# A minibinder against the toxin CcdB

The surface covered by this binder, on the toxin CcdB from Sphingomonas, was made of a loop with both polar and hydrophobic side chains, a neighboring patch around a proline, and the end of the C-terminal helix with its short tail. The binder, 85 residues long, laid its second and third helices across them.

Target sequence: MAQFDAVKVTGGVIALDCQSDFLADLDTRFVVPLRATKQVDLPRLTPTFDVDGERLTMITPLARSINKRDILGIVVSLSEHEYDIKAALDLLITGF

Starting binder sequence: SLPGMTRKEAVGAIKALMDEIEERMKGLPKKIRKRYKKLFDDIKDLFKRILKDDDASEEEVMFVLEVVYAALRIQLAQVERALAN

This is the structural model for those sequences.
């Protein structure tokens, strides 16, 4: 598992793994839901990416911690989108 | 989150939260208030759009309302932190 992998989670959910490599030893990972939605389009806060042929939106306001054991596998790396992901997380954290 | 709320209850909670955020932003310096207002207005526009979306299912509406509520809760905390500084 590496930072900015799109991962499959229990319950059929796809999530963006944002866990820092510095914190990789924790039992939990900081993730953001990735969801197919046309309605959620908050500028800079909820970007949309191609994830294995599907357009999925990063639902940044619903960022959460999950147990590593709930991660079933890696779908694809989204590390090429690092700038947009970090911008969304910065906006969540700082408000601008 | 909004689990267990009806659509009417969720809308009411969101409106109350928006009113509180607007009031608290008045205490911020103009430059800082303008930056928080930019995101706030985007969230408010999403809220208005989903309520007028005739094609959205009830499940889709309730999901978007959950996202709006979460975003507003986070923004209120950020505005309160900024006011404390």
């Amino acid at each position: 598992m590496a930072q900015f992998d799109a991962v499959k989670v229990t319950g059929g959910v796809i999530a963006l793994d944002c866990q820092s490599d510095f914190l990789a030893d924790l039992d939990t990972r900081f993730v953001v839901p990735l969801r197919a939605t046309k309605q959620v389009d908050l500028p800079r806060l909820t970007p949309t990416f191609d994830v294995d042929g599907e357009r999925l939106t990063m639902i940044t306001p619903l960022a959460r911690s999950i147990n590593k054991r709930d991660i079933l596998g890696i779908v694809v790396s989204l590390s090429e989108h690092e700038y947009d992901i970090k911008a969304a997380l910065d906006l969540l954290i700082t408000g601008f | 989150s909004l689990p267990g709320m009806t659509r009417k209850e969720a809308v009411g909670a969101i409106k109350a939260l928006m009113d509180e955020i607007e009031e608290r932003m008045k205490g911020l310096p103009k430059k800082i208030r303008k930056r928080y207002k930019k995101l706030f207005d985007d969230i408010k526009d999403l809220f208005k759009r989903i309520l007028k979306d005739d094609d959205a299912s009830e499940e889709e509406v309730m999901f978007v309302l959950e996202v709006v509520y979460a975003a507003l809760r986070i923004q209120l905390a950020q505005v309160e932190r900024a006011l404390a500084n």

All structures and binding effects here were computed predictions, and experiments might tell a different story. Each trial mutated the parent sequence, meaning the best design up to that point, and was compared with it.

## Both ends of the interface

Trial 1 changed binder Ile74 to Ser, and predicted binding stayed about the same. Isoleucine had rested against target Pro61 and Leu92, whereas serine made a hydrogen bond to the Leu92 backbone. The polar contact may have offset the lost packing. The starting design remained the parent sequence.

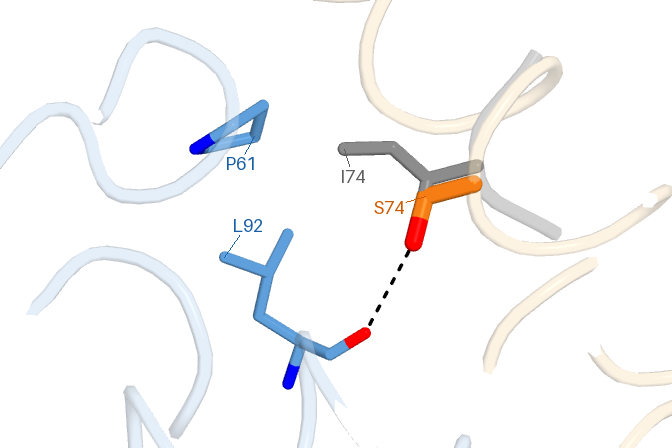
Binder Ile74 to Ser beside target Pro61 and Leu92, with the old side chain in gray, the new one in orange and target residues in blue. In every panel, a dashed line is a polar contact in that particular model; the text goes by what most predictions agree on, which may be fewer bonds.

Trial 2 paired Asp53 to Glu with Ala56 to Ile in a binder loop, again leaving predicted binding essentially unchanged. Position 53 only grazed target Gln39 in either form, while the larger Ile56 settled against it. Elsewhere, hydrogen bonds formed to target Thr37 and the Gln39 backbone, but binder Phe63 left target Val40. Neither mutation was kept.

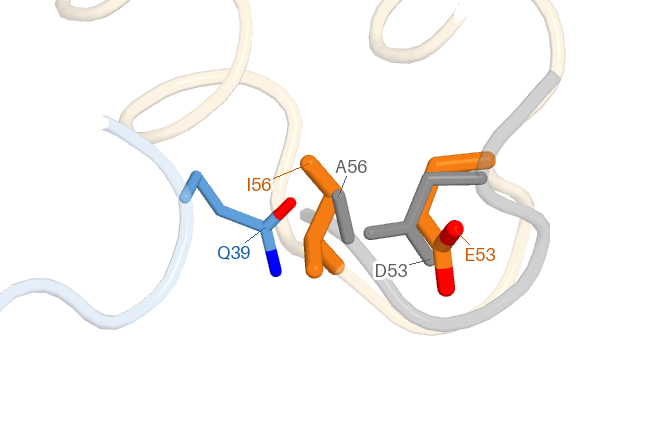
Binder Ala56 to Ile and Asp53 to Glu, with target Gln39.

Trial 3, Leu39 to Asn with Asp53 to Tyr, was predicted to weaken binding greatly. Binder Leu39 had packed against target Leu91, which the polar asparagine hardly reached, while Tyr53 gained contact with target Gln39. Losing a hydrophobic leucine pairing seemed the likelier cause, although the mutations were not separated.

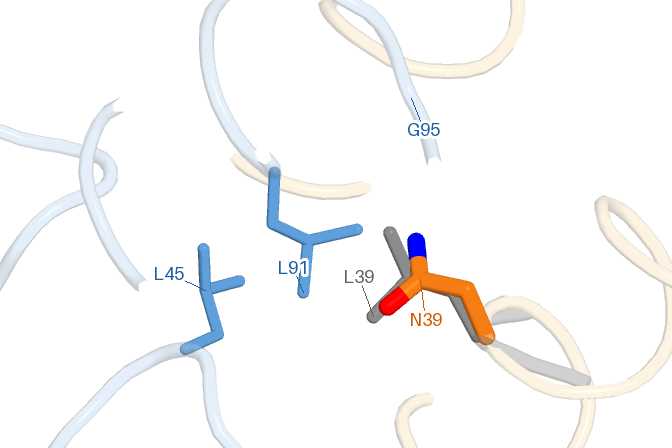
Binder Leu39 to Asn, with target Leu45, Leu91 and Gly95.

## The proline patch and its surroundings

In trial 4, Ala70 to Ile and Arg81 to Tyr together were predicted to weaken binding sharply. Binder position 81 had no stable contact before or after. Ile70 met target Pro61 as alanine had, but binder Glu66 lost target Leu62 and binder Ile74 lost Pro61, despite gains near the target's tail. This suggested crowding at position 70.

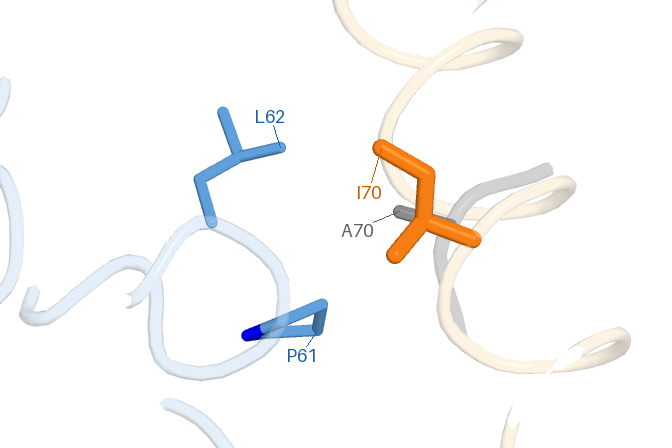
Binder Ala70 to Ile, with target Pro61 and Leu62.

Trial 5 combined Arg49 to Ser with Phe63 to Val, and predicted binding became far weaker. Serine gave up a salt bridge to target Asp41. Valine still touched target Arg35 and reached Leu62, but lost the ring's contacts with Val40 and Ile59. Binder Ile50 also slipped off target Gln39. Either mutation, or their combination, could have been responsible.

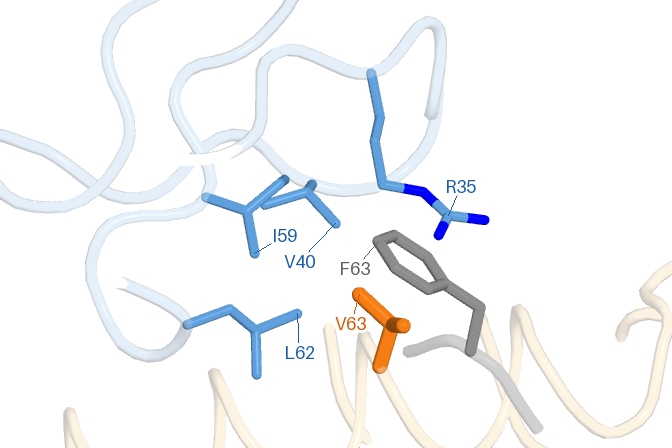
Binder Phe63 to Val, with target Arg35, Val40, Ile59 and Leu62.

Trial 6, binder Arg35 to Glu with Leu39 to Phe, was also predicted to weaken binding substantially. Arginine had lain against target Phe96, a contact glutamate did not hold. Phe39 reached target Leu45, Leu91 and Phe96, yet binder Tyr36 lost target Gly95 and binder Val67 lost target Pro61. A negative charge may have suited the target's aromatic C-terminal residue poorly, or the new ring may have displaced the helices.

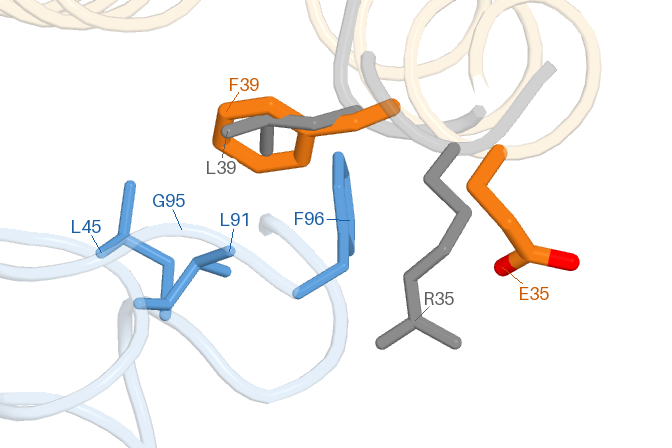
Binder Leu39 to Phe and Arg35 to Glu, with target Leu45, Leu91, Gly95 and Phe96.

Trial 7 made Ala70 to Ile alone, and this was predicted to weaken binding greatly. Contact with target Pro61 persisted, but binder Ile74 lost that proline, binder Val67 lost target Val40, and the Arg49 salt bridge broke. New contacts from binder Leu39 did not compensate. Isoleucine was thus enough for a loss like that of trial 4, probably because its branched bulk kept the third helix from seating closely.

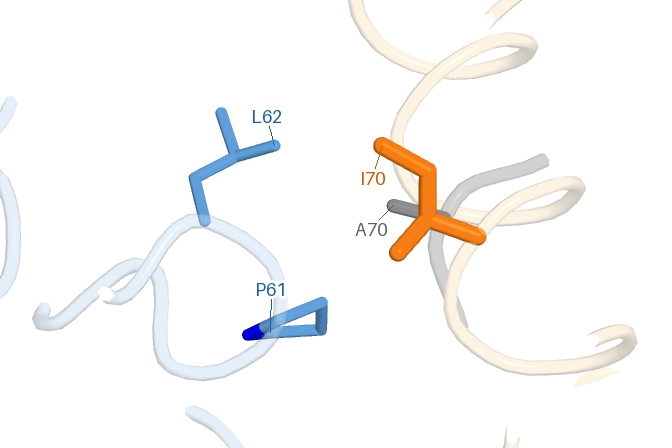
Binder Ala70 to Ile, beside target Pro61 and Leu62.

## Charged residues around the rim

Trial 8 introduced Arg35 to Met and Glu60 to Leu in the binder, with no appreciable change in predicted binding. Methionine preserved the contact with target Phe96, suggesting that a positive charge was not required there. Leu60 packed against target Gln39, which glutamate had only brushed, while other contacts came and went. The parent sequence stood.

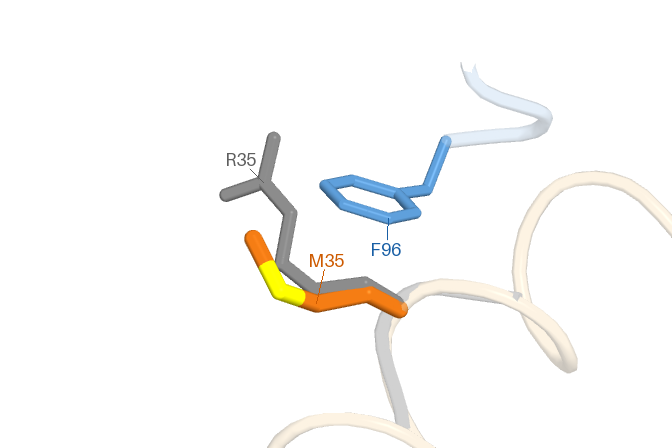
Binder Arg35 to Met, with target Phe96.

Trial 9, Arg49 to Lys with Asp54 to Pro, left predicted binding about level and was not kept. Lysine did not maintain the salt bridge to target Asp41, and binder position 54 had no lasting contact in either form. That particular bridge therefore looked dispensable, although lysine still supplied a positive charge nearby.

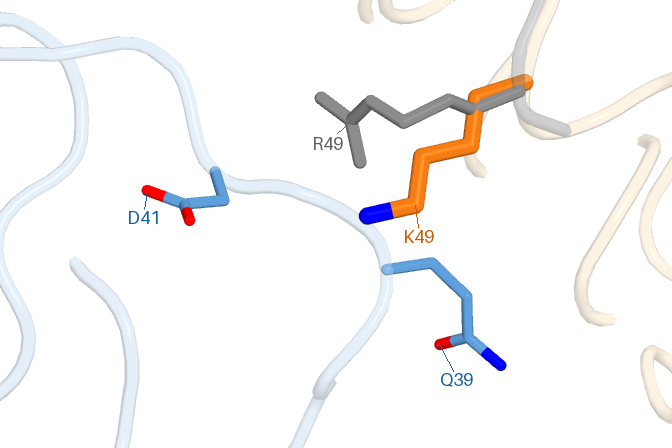
Binder Arg49 to Lys, with target Gln39 and Asp41.

Trial 10 joined Lys38 to Val with Ile74 to Phe and was predicted to strengthen binding. Binder Lys38 had placed a positive charge close to target Arg44, while the neutral valine scarcely touched it. Phe74 kept the contact with target Leu92 but not Pro61, and binder Gln78 gave up its hydrogen bond to Leu92 and packed against target Ile93. Relief of repulsion was a plausible reason, as was aromatic packing, but neither was isolated. Both mutations entered the parent sequence.

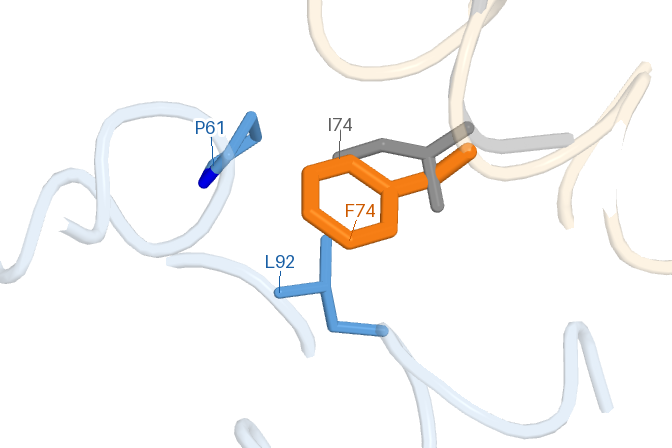
Binder Ile74 to Phe, with target Pro61 and Leu92.

## The binder's third helix and the target backbone

Trial 11 changed Gln78 to Asn, which was predicted to strengthen binding. In the parent sequence, glutamine had hydrogen-bonded to the backbone of target Ile93 and touched Ile93 and Thr94. Asparagine bonded to the Leu92 backbone instead and lay against Thr94 and Gly95. Binder Gln75 now reached target Gly95, and binder Arg81 bonded to the Ile93 backbone. Helix ends expose carbonyl groups, and the shorter amide apparently let its neighbors join in engaging this one. Asn78 was carried forward.

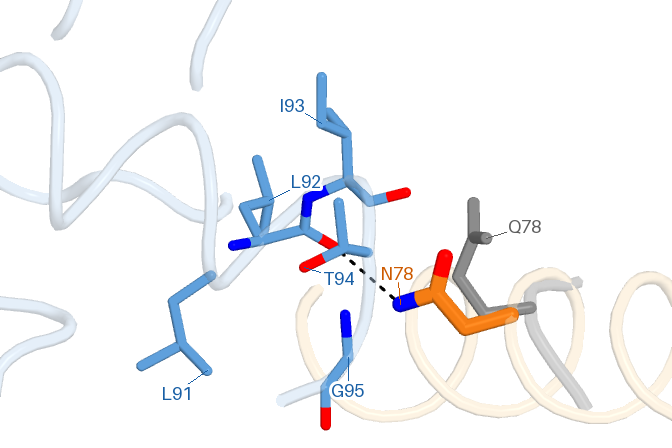
Binder Gln78 to Asn, with target Leu91 through Gly95.

In trial 12, Ala70 to Ser made little difference to predicted binding. Serine stayed against target Pro61 and added a hydrogen bond to its backbone, while binder Glu59 gained a salt bridge with target Arg35. A small side chain seemed to fit where isoleucine had not, but the extra polar contacts brought no clear benefit, and alanine stayed.

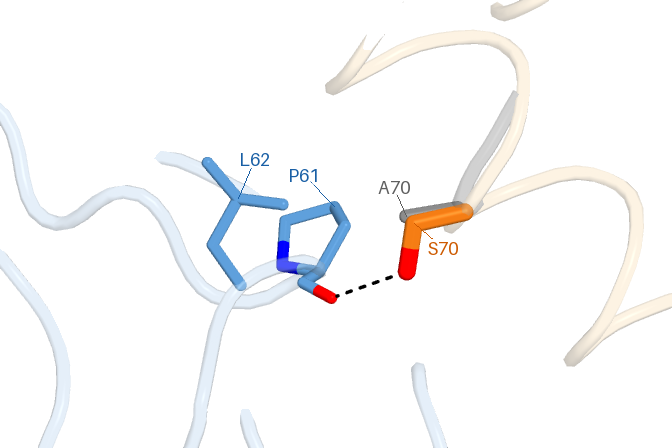
Binder Ala70 to Ser, with target Pro61 and Leu62.

Trial 13, Asn78 to Gln with Arg81 to Asn, was predicted to weaken binding. The restored glutamine bonded to the backbones of target Leu92 and Ile93, but Asn81 lost the arginine's bond to Ile93, and binder Gln75 left target Gly95. This agreed with trial 11, though the reversal obscured how much Arg81 itself mattered.

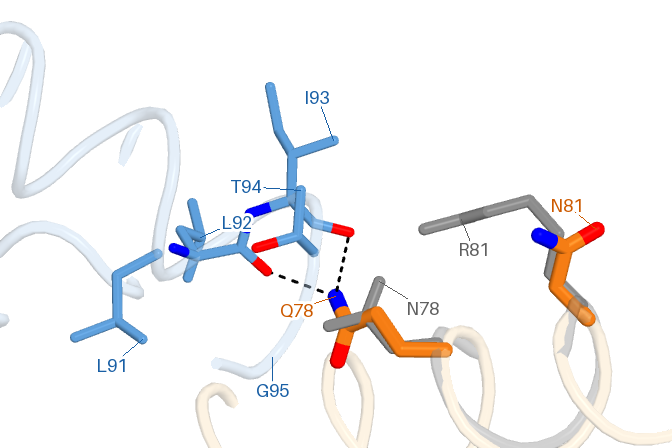
Binder Asn78 to Gln and Arg81 to Asn, with target Leu91 through Gly95.

Trial 14 brought Arg49 to Ile together with Arg81 to Lys, and the pair was predicted to weaken binding severely. In the parent sequence, binder Arg49 only skimmed target Gln39 and Asp41, while Arg81 bonded to the backbone of target Ile93. The variant could not be placed reliably on the target, so there were no new contacts to explain the loss.

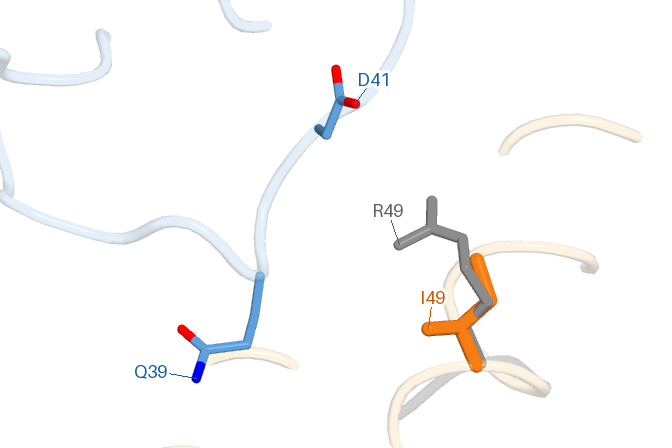
Binder Arg49 to Ile near target Gln39 and Asp41, with the variant overlaid on the pose of the parent sequence.

## From the central patch to the tail and loop

Trial 15 changed Glu66 to Asp, and predicted binding held steady. The shorter side chain drew back from target Leu62, and binder Phe63 lost touch with that leucine too. These contacts appeared to contribute little, and the mutation was not retained.

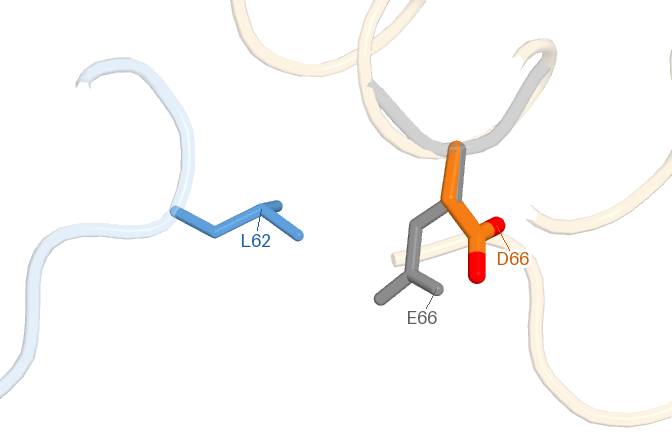
Binder Glu66 to Asp, with target Leu62.

With Tyr36 to Ala and Ala70 to Leu, trial 16 was predicted to weaken binding. Removing the tyrosine ring nearly erased its contacts with target Gly95 and Phe96. Leu70 touched target Pro61 and Leu62, but binder Val67 lost Leu62. Reduced cover over the tail, crowding at position 70, or both could have accounted for the result.

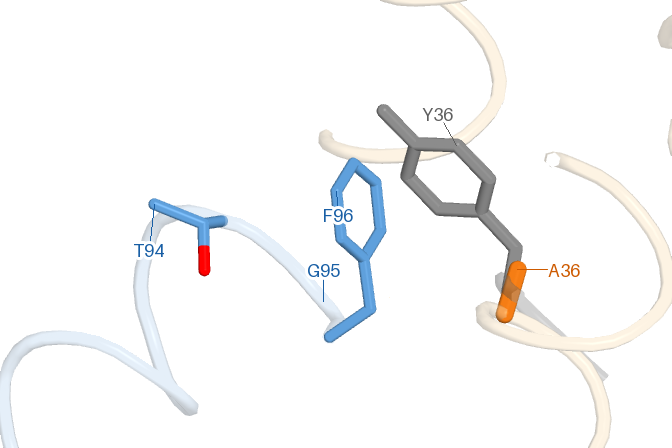
Binder Tyr36 to Ala, with target Thr94, Gly95 and Phe96.

Trial 17, Phe63 to Gln, was predicted to leave binding much as it was. The ring had contacted target Arg35, Val40, Ile59 and Leu62, whereas glutamine merely brushed Arg35. At target Gln39, binder Glu60 gained packing and Ile50 lost it. The contacts did not explain why losing the ring cost so little. Phenylalanine stayed.

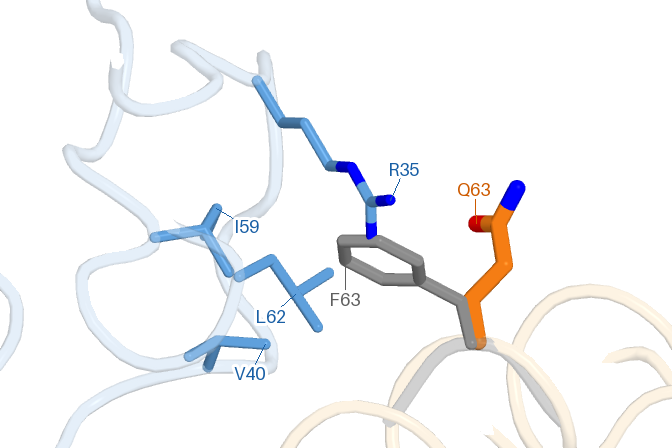
Binder Phe63 to Gln, with target Arg35, Val40, Ile59 and Leu62.

Trial 18 combined binder Arg35 to Asn with Phe63 to Leu, without a clear shift in predicted binding. Asn35 still met target Phe96. Leu63 retained only target Val40, while binder Glu60 and Val64 gained packing on target Gln39. Once more the ring at position 63 seemed replaceable, but neither mutation was adopted.

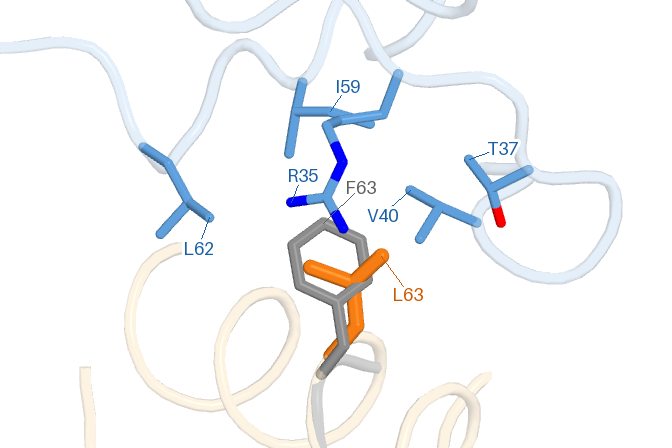
Binder Phe63 to Leu, with target Arg35, Thr37, Val40, Ile59 and Leu62.

In trial 19, Glu60 to Phe was predicted to be roughly neutral for binding. A hydrogen bond to target Gln39 gave way to packing against Thr37 and Gln39. Binder Leu46 gained target Val40 as Phe63 and Val67 lost it, and binder Ile50 left Gln39. These exchanges may have cancelled out, and the parent sequence was unchanged.

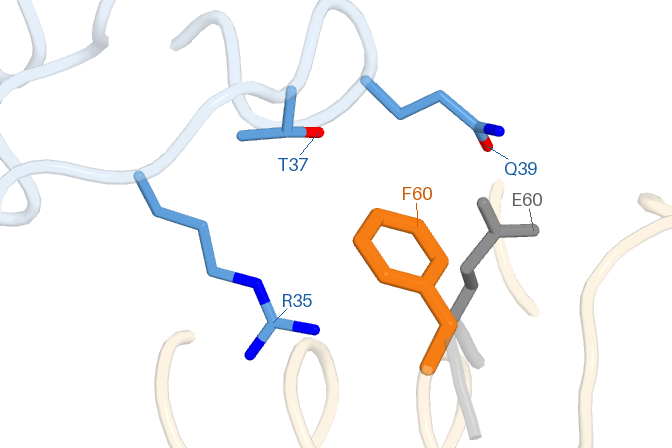
Binder Glu60 to Phe, with target Arg35, Thr37 and Gln39.

## The interface as a whole

The best design was the one from trial 11, carrying Lys38 to Val, Ile74 to Phe and Gln78 to Asn. It was predicted to bind far more strongly than the starting design, and its interface was modelled with confidence.

Final binder sequence: SLPGMTRKEAVGAIKALMDEIEERMKGLPKKIRKRYKVLFDDIKDLFKRILKDDDASEEEVMFVLEVVYAALRFQLANVERALAN

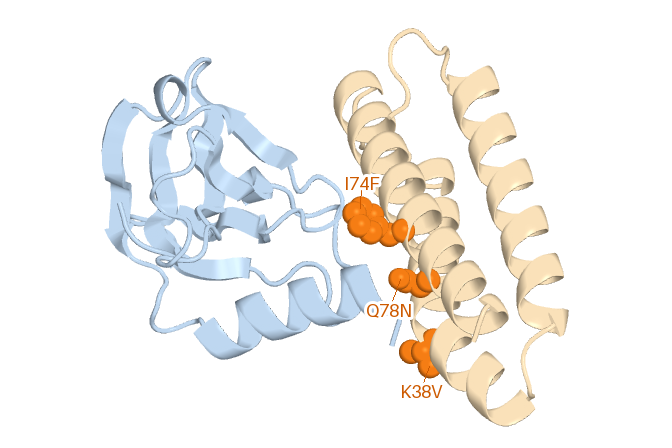
The final complex, with the target in pale blue, the binder in pale orange and the side chains changed from the start as orange spheres.

At the end of the target's C-terminal helix, the predictions favored hydrogen-bond donors facing the backbone. Binder Asn78, preferred over glutamine, bonded to target Leu92, with binder Arg81 and Gln75 engaging target Ile93 and Gly95. They also favored, as a pair, neutral Val38 near target Arg44 and aromatic Phe74 against target Leu92.

Over target Pro61, they favored a small residue at binder position 70, alanine or serine, beside the hydrophobic Val67. Along the second helix, they supported keeping Leu39 against target Leu91, Tyr36 over the tail, and a side chain at position 35 able to touch target Phe96, though this evidence came from paired mutations. A positive charge at binder position 49 looked prudent, since lysine was tolerated and both uncharged replacements accompanied large losses, again in pairs. Binder positions 60 and 66 accepted the changes tried, and position 63 accepted glutamine or leucine.

The predictions argued most clearly against branched bulk at position 70, and more tentatively against a polar or aromatic residue at 39 or an acid at 35. They favored a binder that lay close over the proline, kept its hydrophobic contacts along the target's C-terminal end, and offered hydrogen bonds to the exposed backbone there.